Scientist: The target is a DNA-binding PadR family transcriptional regulator from Paenibacillus, possibly one domain of it: MRESVPKVDKLSSLGHVVKVQHVIDFLVLAELQSGRRFGKELDQVITKTLKGVGVNDSYLSQRLKKLAEKGHAHSYWDSDNRYYRYYEITESGIEYFQQLQRDLPERVALAQRVYQAFDATLKKFE
The starting binder is a 65-residue minibinder: SMKHMSKEEKKEEIRKLMRTIKREILPLELKDFREDGEDGMTDEEFIAKVNRRFDEATEALEALV

Here is the predicted structure of the unmutated complex.
Amino acid sequence: MRESVPKVDKLSSLGHVVKVQHVIDFLVLAELQSGRRFGKELDQVITKTLKGVGVNDSYLSQRLKKLAEKGHAHSYWDSDNRYYRYYEITESGIEYFQQLQRDLPERVALAQRVYQAFDATLKKFE
Amino acid sequence: SMKHMSKEEKKEEIRKLMRTIKREILPLELKDFREDGEDGMTDEEFIAKVNRRFDEATEALEALV
């Protein structure tokens, strides 16, 4: 059972350089470039890719809704039966994906520099 | 010995580190906030929120030395 250690947990807030929502958006839009997908298929891919990170199902649903609201994905029902919701990338979604392709590597590099600076500082204490 | 930093010197190194990190990160967080633009908060309120977050993290790190 994990004990509460609030002050150590606050250190995780330093790393908002690479945001989980941007990573989710990237993975969703990458998958949709191979063709339309059901929401459940996207959930399976994202959950599998990000296992161990703690992303829950409601968070993915929120990102899918946001992508559709911003016009980056088009969503519709599979048929008159309305069992499954399809998602399909739009031109706006392709542009957003390309922006993420450019921006995320730079943010990863910055995050690495931040953690290297932190490690270097802690080594001064040894 | 090469490891003779006082507690206060270690805290100052932590404060310097956190200022450096915040200088790099705050502009990116503000950019993301502006692009998401959905929670009725002003830029100034968002910046204050980020500043408070970094202050709390700095205090937590200082408590460990």
Where on the target does it sit?

Colleague: Helix 1 of the binder lies mainly against helical target residues between Gln99 and Phe125. That stretch mixes greasy side chains (Leu110, Val114, Ala117, Phe118) with charged ones (Asp103, Arg107, Lys124). Helix 2 faces the target loop around Ser12 to Leu14, while Val17, Lys19, His22, Lys66 and Lys70 complete the site. Poses and binding effects alike are computed estimates, and only experiments could confirm them.

Scientist: Take the variant with p.Met5Trp, p.Leu26Tyr, p.Asp39Glu and p.Ala48Glu. Is its predicted binding increased, decreased or unchanged?

Colleague: Decreased, by a large margin in the prediction, so the starting design remains the incumbent. Met5, in the loop before helix 1, packs against the target's Lys124 and Phe125; the other three residues have no steady target contact. The model cannot place this variant reliably, so the contacts don't show which mutation does the harm.

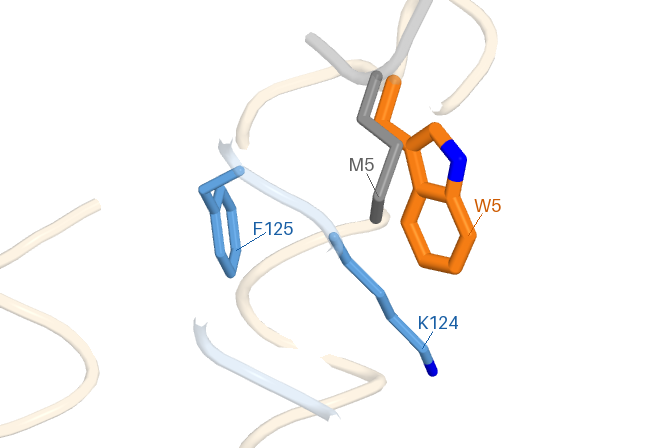
Close-up of p.Met5Trp, with the old side chain gray, the new one orange and the target's Lys124 and Phe125 blue. The close-ups each come from a single predicted structure, whose polar contacts are dashed; a bond that most other predictions lack is treated as absent in the text.

Scientist: Does combining p.Ile25Asp, p.Glu38Tyr, p.Arg53Lys and p.Leu61Val enhance binding?

Colleague: No, it is predicted to reduce binding greatly, and the incumbent stays. In helix 1, Ile25 packs on the target's Val17. In helix 2, Arg53 hydrogen-bonds to Ser13's backbone and to His16, and Leu61 packs on Leu11 and Phe118. Glu38, in the loop between the helices, only grazes Lys66. No dependable pose replaces these contacts. A likely contributor is Asp25, which puts a charge beside greasy Val17.

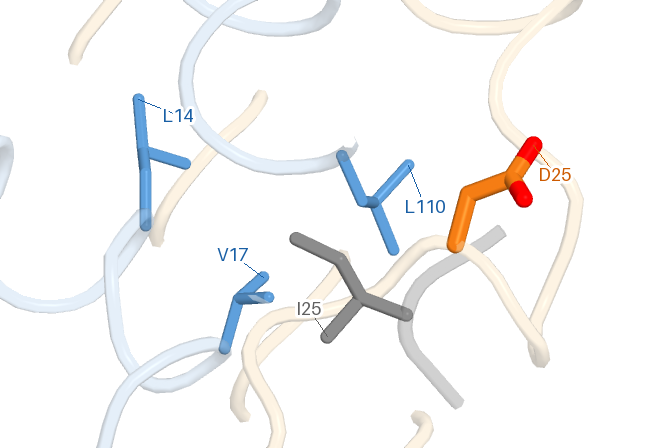
Close-up of p.Ile25Asp, laid onto the earlier design's pose, with the target's Leu14, Val17 and Leu110.

Scientist: Are p.Lys10Leu, p.Glu13Tyr, p.Leu17Met and p.Arg53His likely to strengthen binding together?

Colleague: No, they probably weaken it a great deal, so nothing is carried forward. All but Arg53 sit in helix 1: Lys10 packs on the target's Phe125, Glu13 does too while forming a salt bridge with Lys124, and Leu17 packs on Ala117, Phe118 and Thr121. The variant's own pose is too uncertain to read. Tyr13 lacks the negative charge that pairs with Lys124, which may be part of the problem.

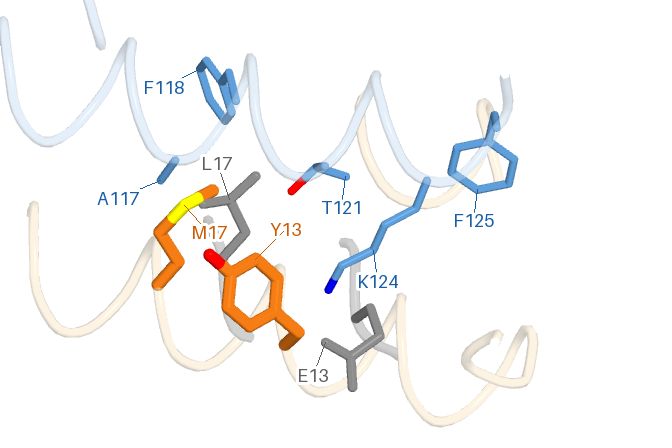
Close-up of p.Leu17Met and p.Glu13Tyr, with the target's Ala117, Phe118, Thr121, Lys124 and Phe125.

Scientist: Is the variant with p.Leu28Ala, p.Arg53Glu and p.Ala57Leu predicted to bind more strongly?

Colleague: No, it appears comparable, and the incumbent is kept. Ala28, in helix 1, still packs on the target's Arg107, and its backbone gains a hydrogen bond there. In helix 2, Glu53 gives up Arg53's bonds to Ser13 and His16, while Leu57 newly packs on Leu11 and Leu14. Elsewhere, Glu24 loses Leu110, Leu61 loses Phe118, and Lys31 no longer sits near like-charged Arg107. Gains and losses may roughly cancel.

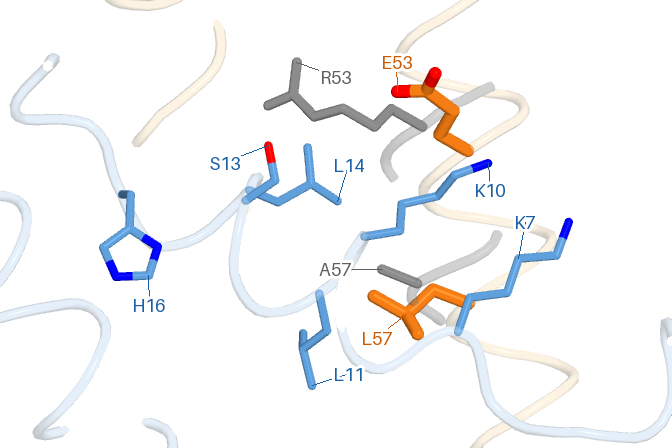
Close-up of p.Ala57Leu and p.Arg53Glu, with the target's Lys7, Lys10, Leu11, Ser13, Leu14 and His16.

Scientist: How do p.Lys10Ile, p.Glu35Asp, p.Ala60Gly and p.Ala63Val affect the bound state?

Colleague: They are predicted to destabilise it, so the incumbent holds. Ile10 still packs on the target's Phe125, and Asp35, late in helix 1, keeps its backbone hydrogen bond to Lys70. Positions 60 and 63, in helix 2, make no steady contact before or after. Binder Asp36 gains a salt bridge with Lys19, but Met5 loses Lys124 and Phe125, and Glu13 loses its packing on Phe125. That looser grip around Phe125 may outweigh the new salt bridge.

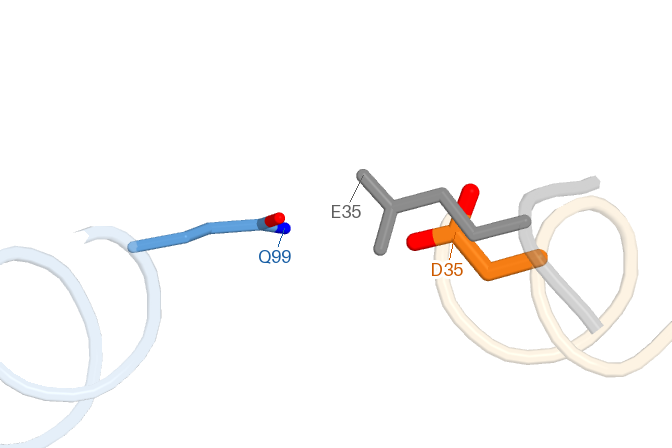
Close-up of p.Glu35Asp, with the target's Gln99.

Scientist: For p.Leu17Phe, p.Glu35Leu and p.Asp36Leu, which word fits the variant's binding: stronger or weaker?

Colleague: Weaker, and markedly so by prediction; the incumbent is unchanged. Leu17 starts out packed on the target's Ala117, Phe118 and Thr121. Glu35 bonds to Lys70 through its backbone, and Asp36 grazes Gln21 and Lys70. None of the replacements has a trustworthy pose. One plausible cost is the removal of two negative charges near positive Lys70.

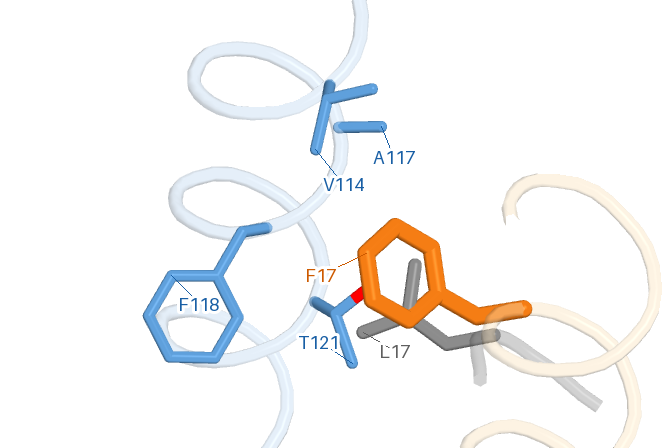
Close-up of p.Leu17Phe, with the target's Val114, Ala117, Phe118 and Thr121.

Scientist: And p.Glu13Leu, p.Leu17Phe, p.Leu28Thr and p.Leu61Lys: increased, decreased or unchanged binding?

Colleague: Decreased, again heavily in the prediction, so all four are dropped. They replace Glu13's salt bridge with the target's Lys124, Leu17's packing around Phe118, Leu28's packing on Arg107, and Leu61's packing on Leu11 and Phe118. The new arrangement can't be resolved with confidence. Lys61 probably suits its greasy surroundings poorly, though the mutations aren't separated.

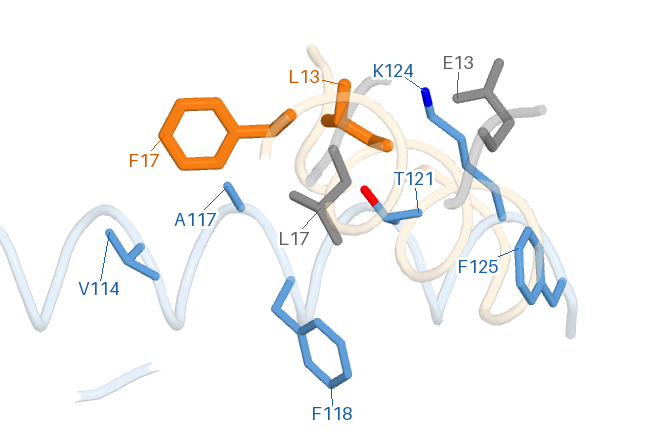
Close-up of p.Leu17Phe and p.Glu13Leu, laid onto the earlier design's pose, with the target's Val114, Ala117, Phe118, Thr121, Lys124 and Phe125.

Scientist: Does the variant with p.His4Lys, p.Leu28Ala and p.Leu61Thr bind better?

Colleague: No, binding is predicted to be about unaltered, and the incumbent stays. Position 4, in the first loop, has no steady contact either way. Ala28 again packs on the target's Arg107 and adds a backbone hydrogen bond to it. Thr61 loses Leu11 and Phe118 entirely. Glu13 gains packing on Lys124, while Glu24 loses Leu110, Arg53 loses its bond to His16, and Lys31 moves away from Arg107. Ala28's new bond may help offset the lost packing.

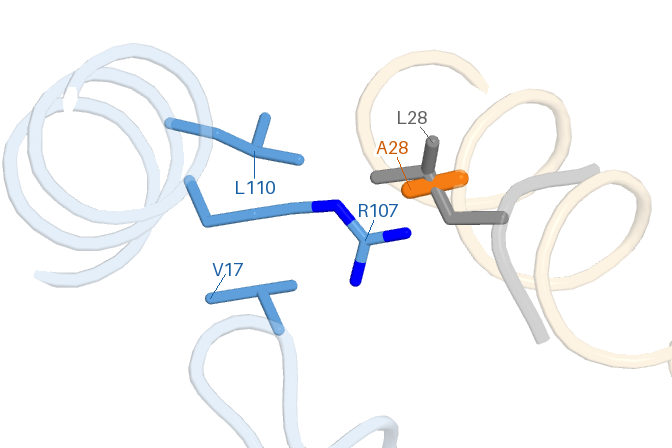
Close-up of p.Leu28Ala, with the target's Val17, Arg107 and Leu110.

Scientist: Are p.Glu24Met, p.Ile25Arg, p.Glu29Ala and p.Ala60Arg likely to strengthen binding?

Colleague: No, they probably weaken it severely, and none is kept. Before the change, three helix 1 residues touch the target: Glu24 packs on Leu110, Ile25 on Val17 and Glu29 on His16. Ala60, in helix 2, has no steady contact. The model offers no reliable pose afterwards. Like Asp25 earlier, Arg25 places a charge beside Val17, a probable mismatch.

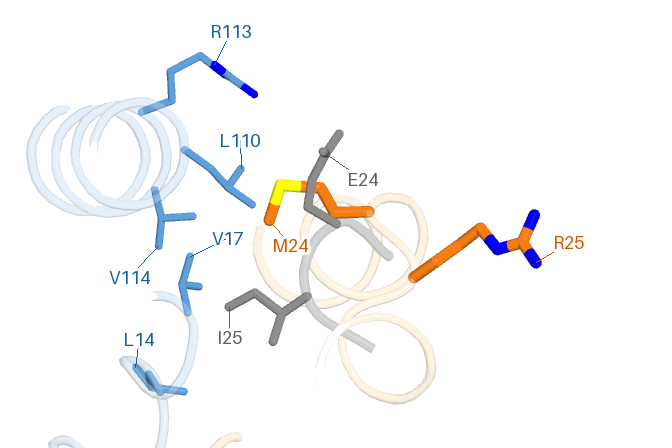
Close-up of p.Glu24Met and p.Ile25Arg, laid onto the earlier design's pose, with the target's Leu14, Val17, Leu110, Arg113 and Val114.

Scientist: Is the variant with p.Leu17Arg, p.Leu28Gly and p.Glu29Asp predicted to bind more strongly?

Colleague: No, it appears to bind far more weakly, so the incumbent remains. All three positions are in helix 1, where Leu17 covers the target's Ala117, Phe118 and Thr121, Leu28 packs on Arg107, and Glu29 on His16. Their replacements can't be placed with confidence. Arg17 likely hurts by bringing a charge to a largely greasy patch.

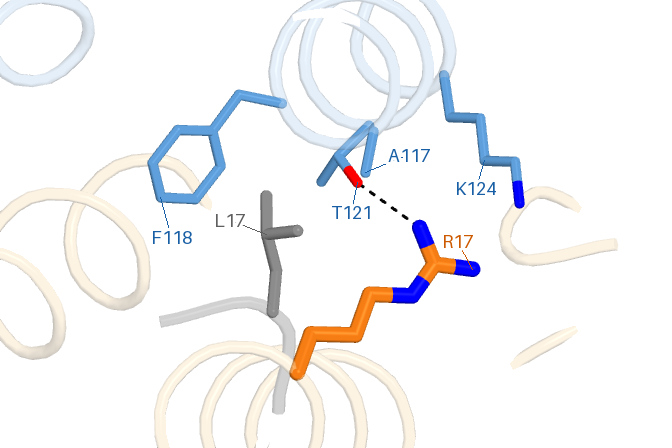
Close-up of p.Leu17Arg, with the target's Ala117, Phe118, Thr121 and Lys124.

Scientist: What do p.Leu17His, p.Arg53Trp and p.Leu61Asp do to the bound state?

Colleague: The prediction has it strongly destabilised, and the incumbent is retained. Leu17 and Leu61 approach the target's Phe118 from the binder's two helices, while Arg53 bonds to Ser13 and His16. The variant's contacts are unclear. Swapping two greasy side chains for polar His and charged Asp probably weakens the grip on Phe118.

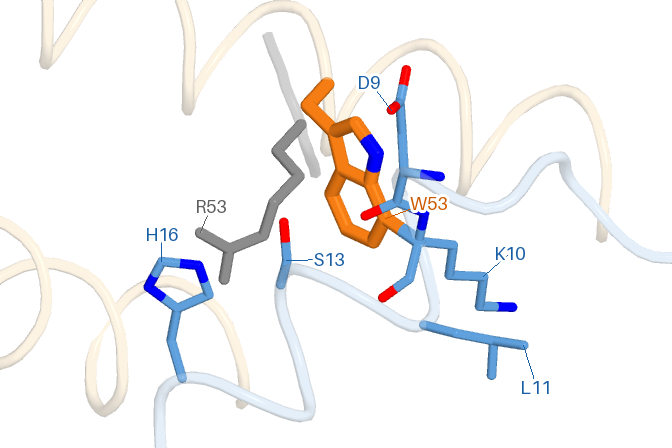
Close-up of p.Arg53Trp, with the target's Asp9, Lys10, Leu11, Ser13 and His16.

Scientist: Stronger or weaker binding for p.Glu13Gln, p.Glu24Ser, p.Glu35Lys and p.Glu38Lys?

Colleague: Weaker, by a wide predicted margin, so these are set aside. Glu13 pairs with the target's Lys124, Glu24 packs on Leu110, Glu35 bonds to Lys70 through its backbone, and Glu38 grazes Lys66. No clear pose emerges for the variant. All four lose a negative charge, and two become positive, which likely suits this lysine-rich surface badly.

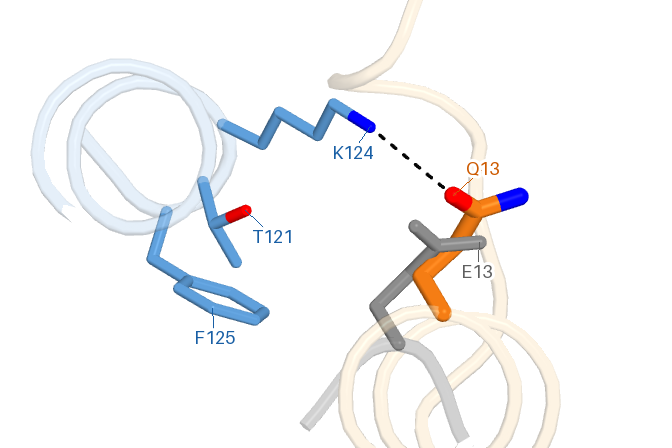
Close-up of p.Glu13Gln, with the target's Thr121, Lys124 and Phe125.

Scientist: How would you classify p.Glu13Met, p.Ile25Met and p.Leu28Tyr: increased, decreased or unchanged binding?

Colleague: Decreased, according to the prediction, and the incumbent stands. Yet packing grows in places: Met25 reaches the target's Leu14, Val17 and Leu110, and Tyr28 touches Val17, Arg107 and Leu110. Binder Glu56 also gains a salt bridge with target Lys10. Met13 keeps Phe125 but loses the salt bridge with Lys124, Met5 loses both those residues, and Leu17 loses Ala117. The added bulk probably doesn't repay those losses.

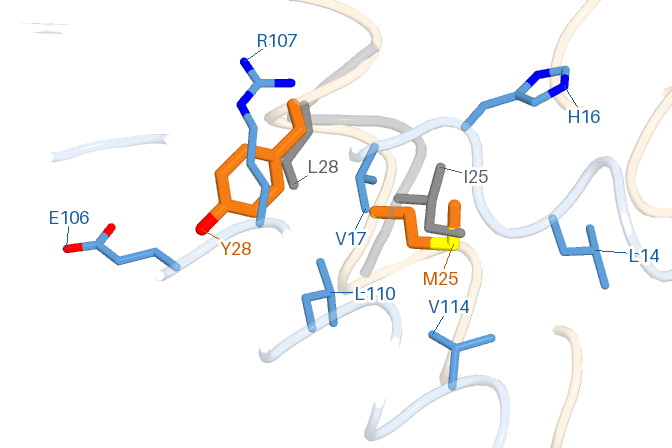
Close-up of p.Ile25Met and p.Leu28Tyr, with the target's Leu14, His16, Val17, Glu106, Arg107, Leu110 and Val114.

Scientist: Does the variant with p.Glu13Val, p.Ile25Leu, p.Asp32Ala and p.Arg53Tyr enhance binding?

Colleague: No, it is predicted to reduce it, and the incumbent is kept. Asp32, in helix 1, forms a salt bridge with the target's Arg107 and packs on Lys19 and His22; Glu13 pairs with Lys124. The new pose isn't dependable. Val13 and Ala32 each remove a negative charge facing a positive residue, a likely cost, though Leu25 and Tyr53 could also contribute.

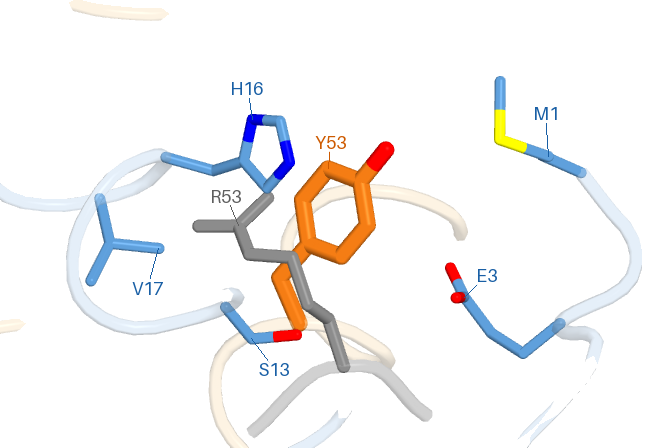
Close-up of p.Arg53Tyr, with the target's Met1, Glu3, Ser13, His16 and Val17.

Scientist: Are p.Met5Trp, p.Leu28Ala, p.Glu29Ile and p.Glu59Lys likely to strengthen binding?

Colleague: Yes, likely, so this variant becomes the incumbent with all four mutations. Trp5 still packs on the target's Lys124 and Phe125, and its side chain adds a hydrogen bond to Lys124's backbone. Ala28 gains its backbone bond to Arg107. Ile29 only grazes Leu14 and His16, and Lys59, in helix 2, touches nothing steadily. Ile25 gains Leu110 and Asp36 a salt bridge with Lys19, while Glu24 loses Leu110 and Arg53 loses His16. Trp5's aromatic ring may help, but an earlier variant containing it fares badly, so the credit remains shared.

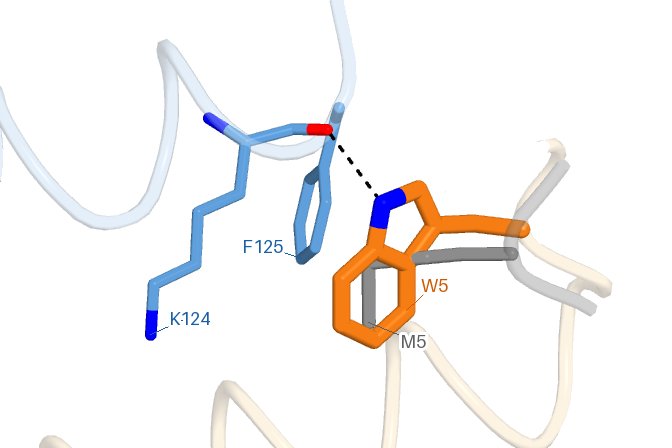
Close-up of p.Met5Trp, with the target's Lys124 and Phe125.

Scientist: On that background, is the variant with p.Ile25Val, p.Leu26Phe and p.Arg53Glu predicted to bind more strongly?

Colleague: Yes, it appears to bind more strongly and becomes the new incumbent, carrying these three as well. Val25 keeps Ile25's packing on the target's Val17 and Leu110, and Phe26 has no steady contact. Arg53 only grazes Ser13 by this stage, whereas Glu53 hydrogen-bonds to it. Asp32 and Asp36 both gain packing on His22, and Asp36 also hydrogen-bonds to it. These added polar contacts may explain the gain, but no mutation is isolated.

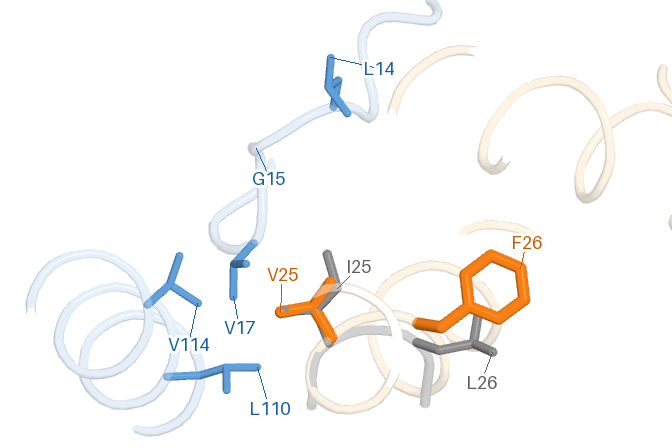
Close-up of p.Ile25Val and p.Leu26Phe, with the target's Leu14, Gly15, Val17, Leu110 and Val114.

Scientist: How do p.Glu24Asp, p.Met41Phe, p.Lys49Glu and p.Leu61Met change the bound state?

Colleague: It is predicted to be destabilised, so the incumbent stays. Phe41, between the helices, and Glu49, in helix 2, both gain packing on the target's Leu11, and Met61 keeps Phe118. Asp24 still grazes Leu110 but no longer Arg113. Asp36 loses its packing on His22, and Glu38 its packing on Lys70. Those lost contacts may matter more than the new ones at Leu11.

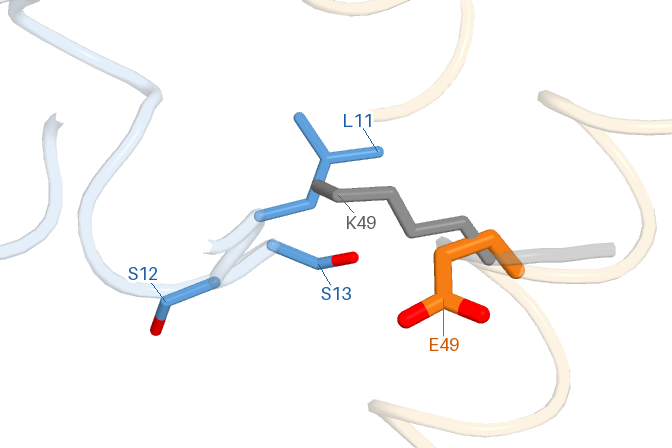
Close-up of p.Lys49Glu, with the target's Leu11, Ser12 and Ser13.

Scientist: Stronger or weaker for p.Asp32Glu, p.Glu53Lys, p.Leu61Lys and p.Leu64Phe?

Colleague: Weaker, very much so in the prediction, and the incumbent is untouched. Asp32 pairs with the target's Arg107, Glu53 bonds to Ser13, and Leu61 packs on Phe118; Leu64, late in helix 2, has no steady contact. The variant can't be posed reliably. Lys61 again sets a charge against greasy Phe118, a probable cost. Glu32 retains the negative charge, so its own effect stays unknown.

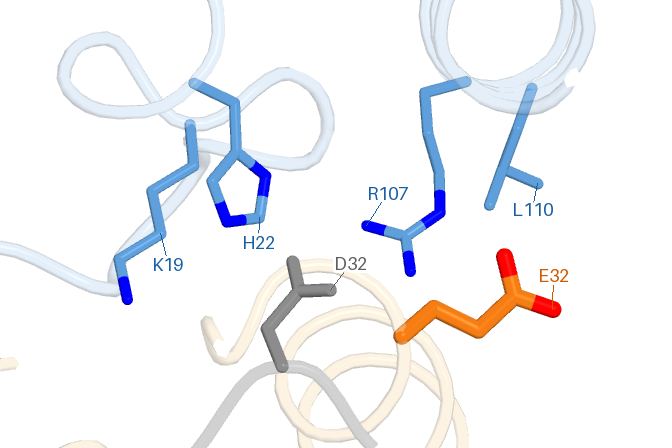
Close-up of p.Asp32Glu, laid onto the earlier design's pose, with the target's Lys19, His22, Arg107 and Leu110.

Scientist: And p.Glu13Leu, p.Ala28Phe and p.Glu35Asp: increased, decreased or unchanged?

Colleague: Decreased, with a large predicted drop, so none is adopted. Glu13 holds its salt bridge with the target's Lys124, Ala28 packs on Arg107 and bonds to it through its backbone, and Glu35 now merely grazes Gln99. The replacements have no settled pose. Leu13 leaves Lys124 without its charged partner, a likely part of the loss.

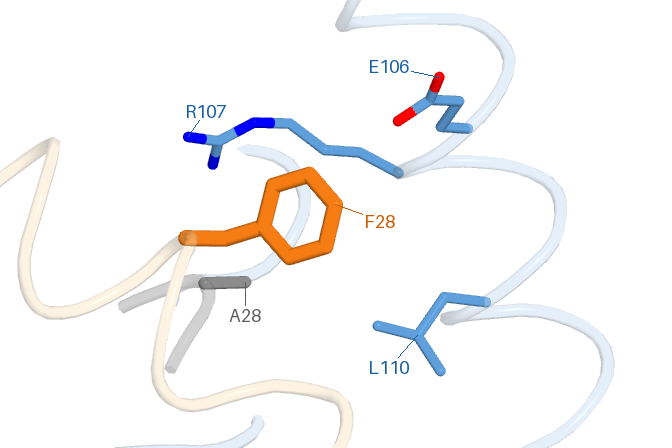
Close-up of p.Ala28Phe, with the target's Glu106, Arg107 and Leu110.

Scientist: Which design comes out best overall?

Colleague: The incumbent with Trp5, Val25, Phe26, Ala28, Ile29, Glu53 and Lys59, predicted to bind far more strongly than the starting design: SMKHWSKEEKKEEIRKLMRTIKREVFPAILKDFREDGEDGMTDEEFIAKVNREFDEATKALEALV

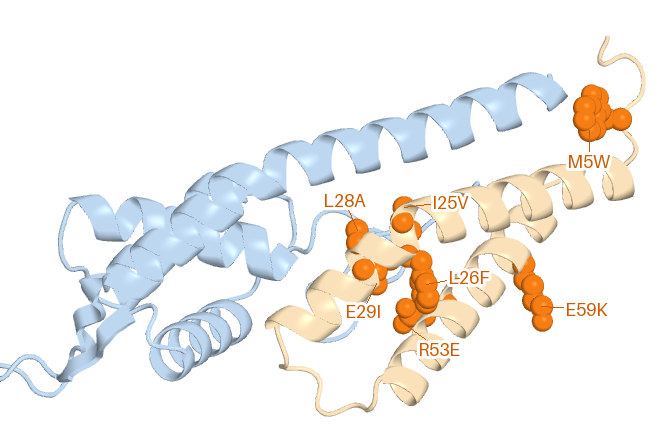
The whole final complex, with the target pale blue, the binder pale orange and the side chains that differ from the start shown as orange spheres.

Scientist: So what does this target want from a binder?

Colleague: The predictions favor a greasy helix 1 face flanked by negative charges. Leu17 packs on the target's Ala117, Phe118 and Thr121, and every variant replacing it does much worse. Ile14 and Ile21 extend that face but are never varied. Position 25 favors a modest greasy side chain such as Val against Val17 and Leu110; variants with Asp or Arg there do badly.

Keep Glu13 opposite Lys124 and Asp32 opposite Arg107, since every variant replacing either is predicted weaker. Asp36 and Glu38 suit the positive patch of Lys19, Arg63, Lys66 and Lys70. Ala28 is small and bonds to Arg107 through its backbone, while Trp5 can cover Phe125 and bond to Lys124's backbone. In helix 2, Glu53 can reach Ser13, and a greasy residue at 61 suits Phe118, though Thr61 appears in a variant that holds level.

Avoid charges in the greasy patches, lost negative charges near the lysines and arginines, and bulk added for its own sake. Because the mutations always come in groups, these remain leanings for each position, not proven rules.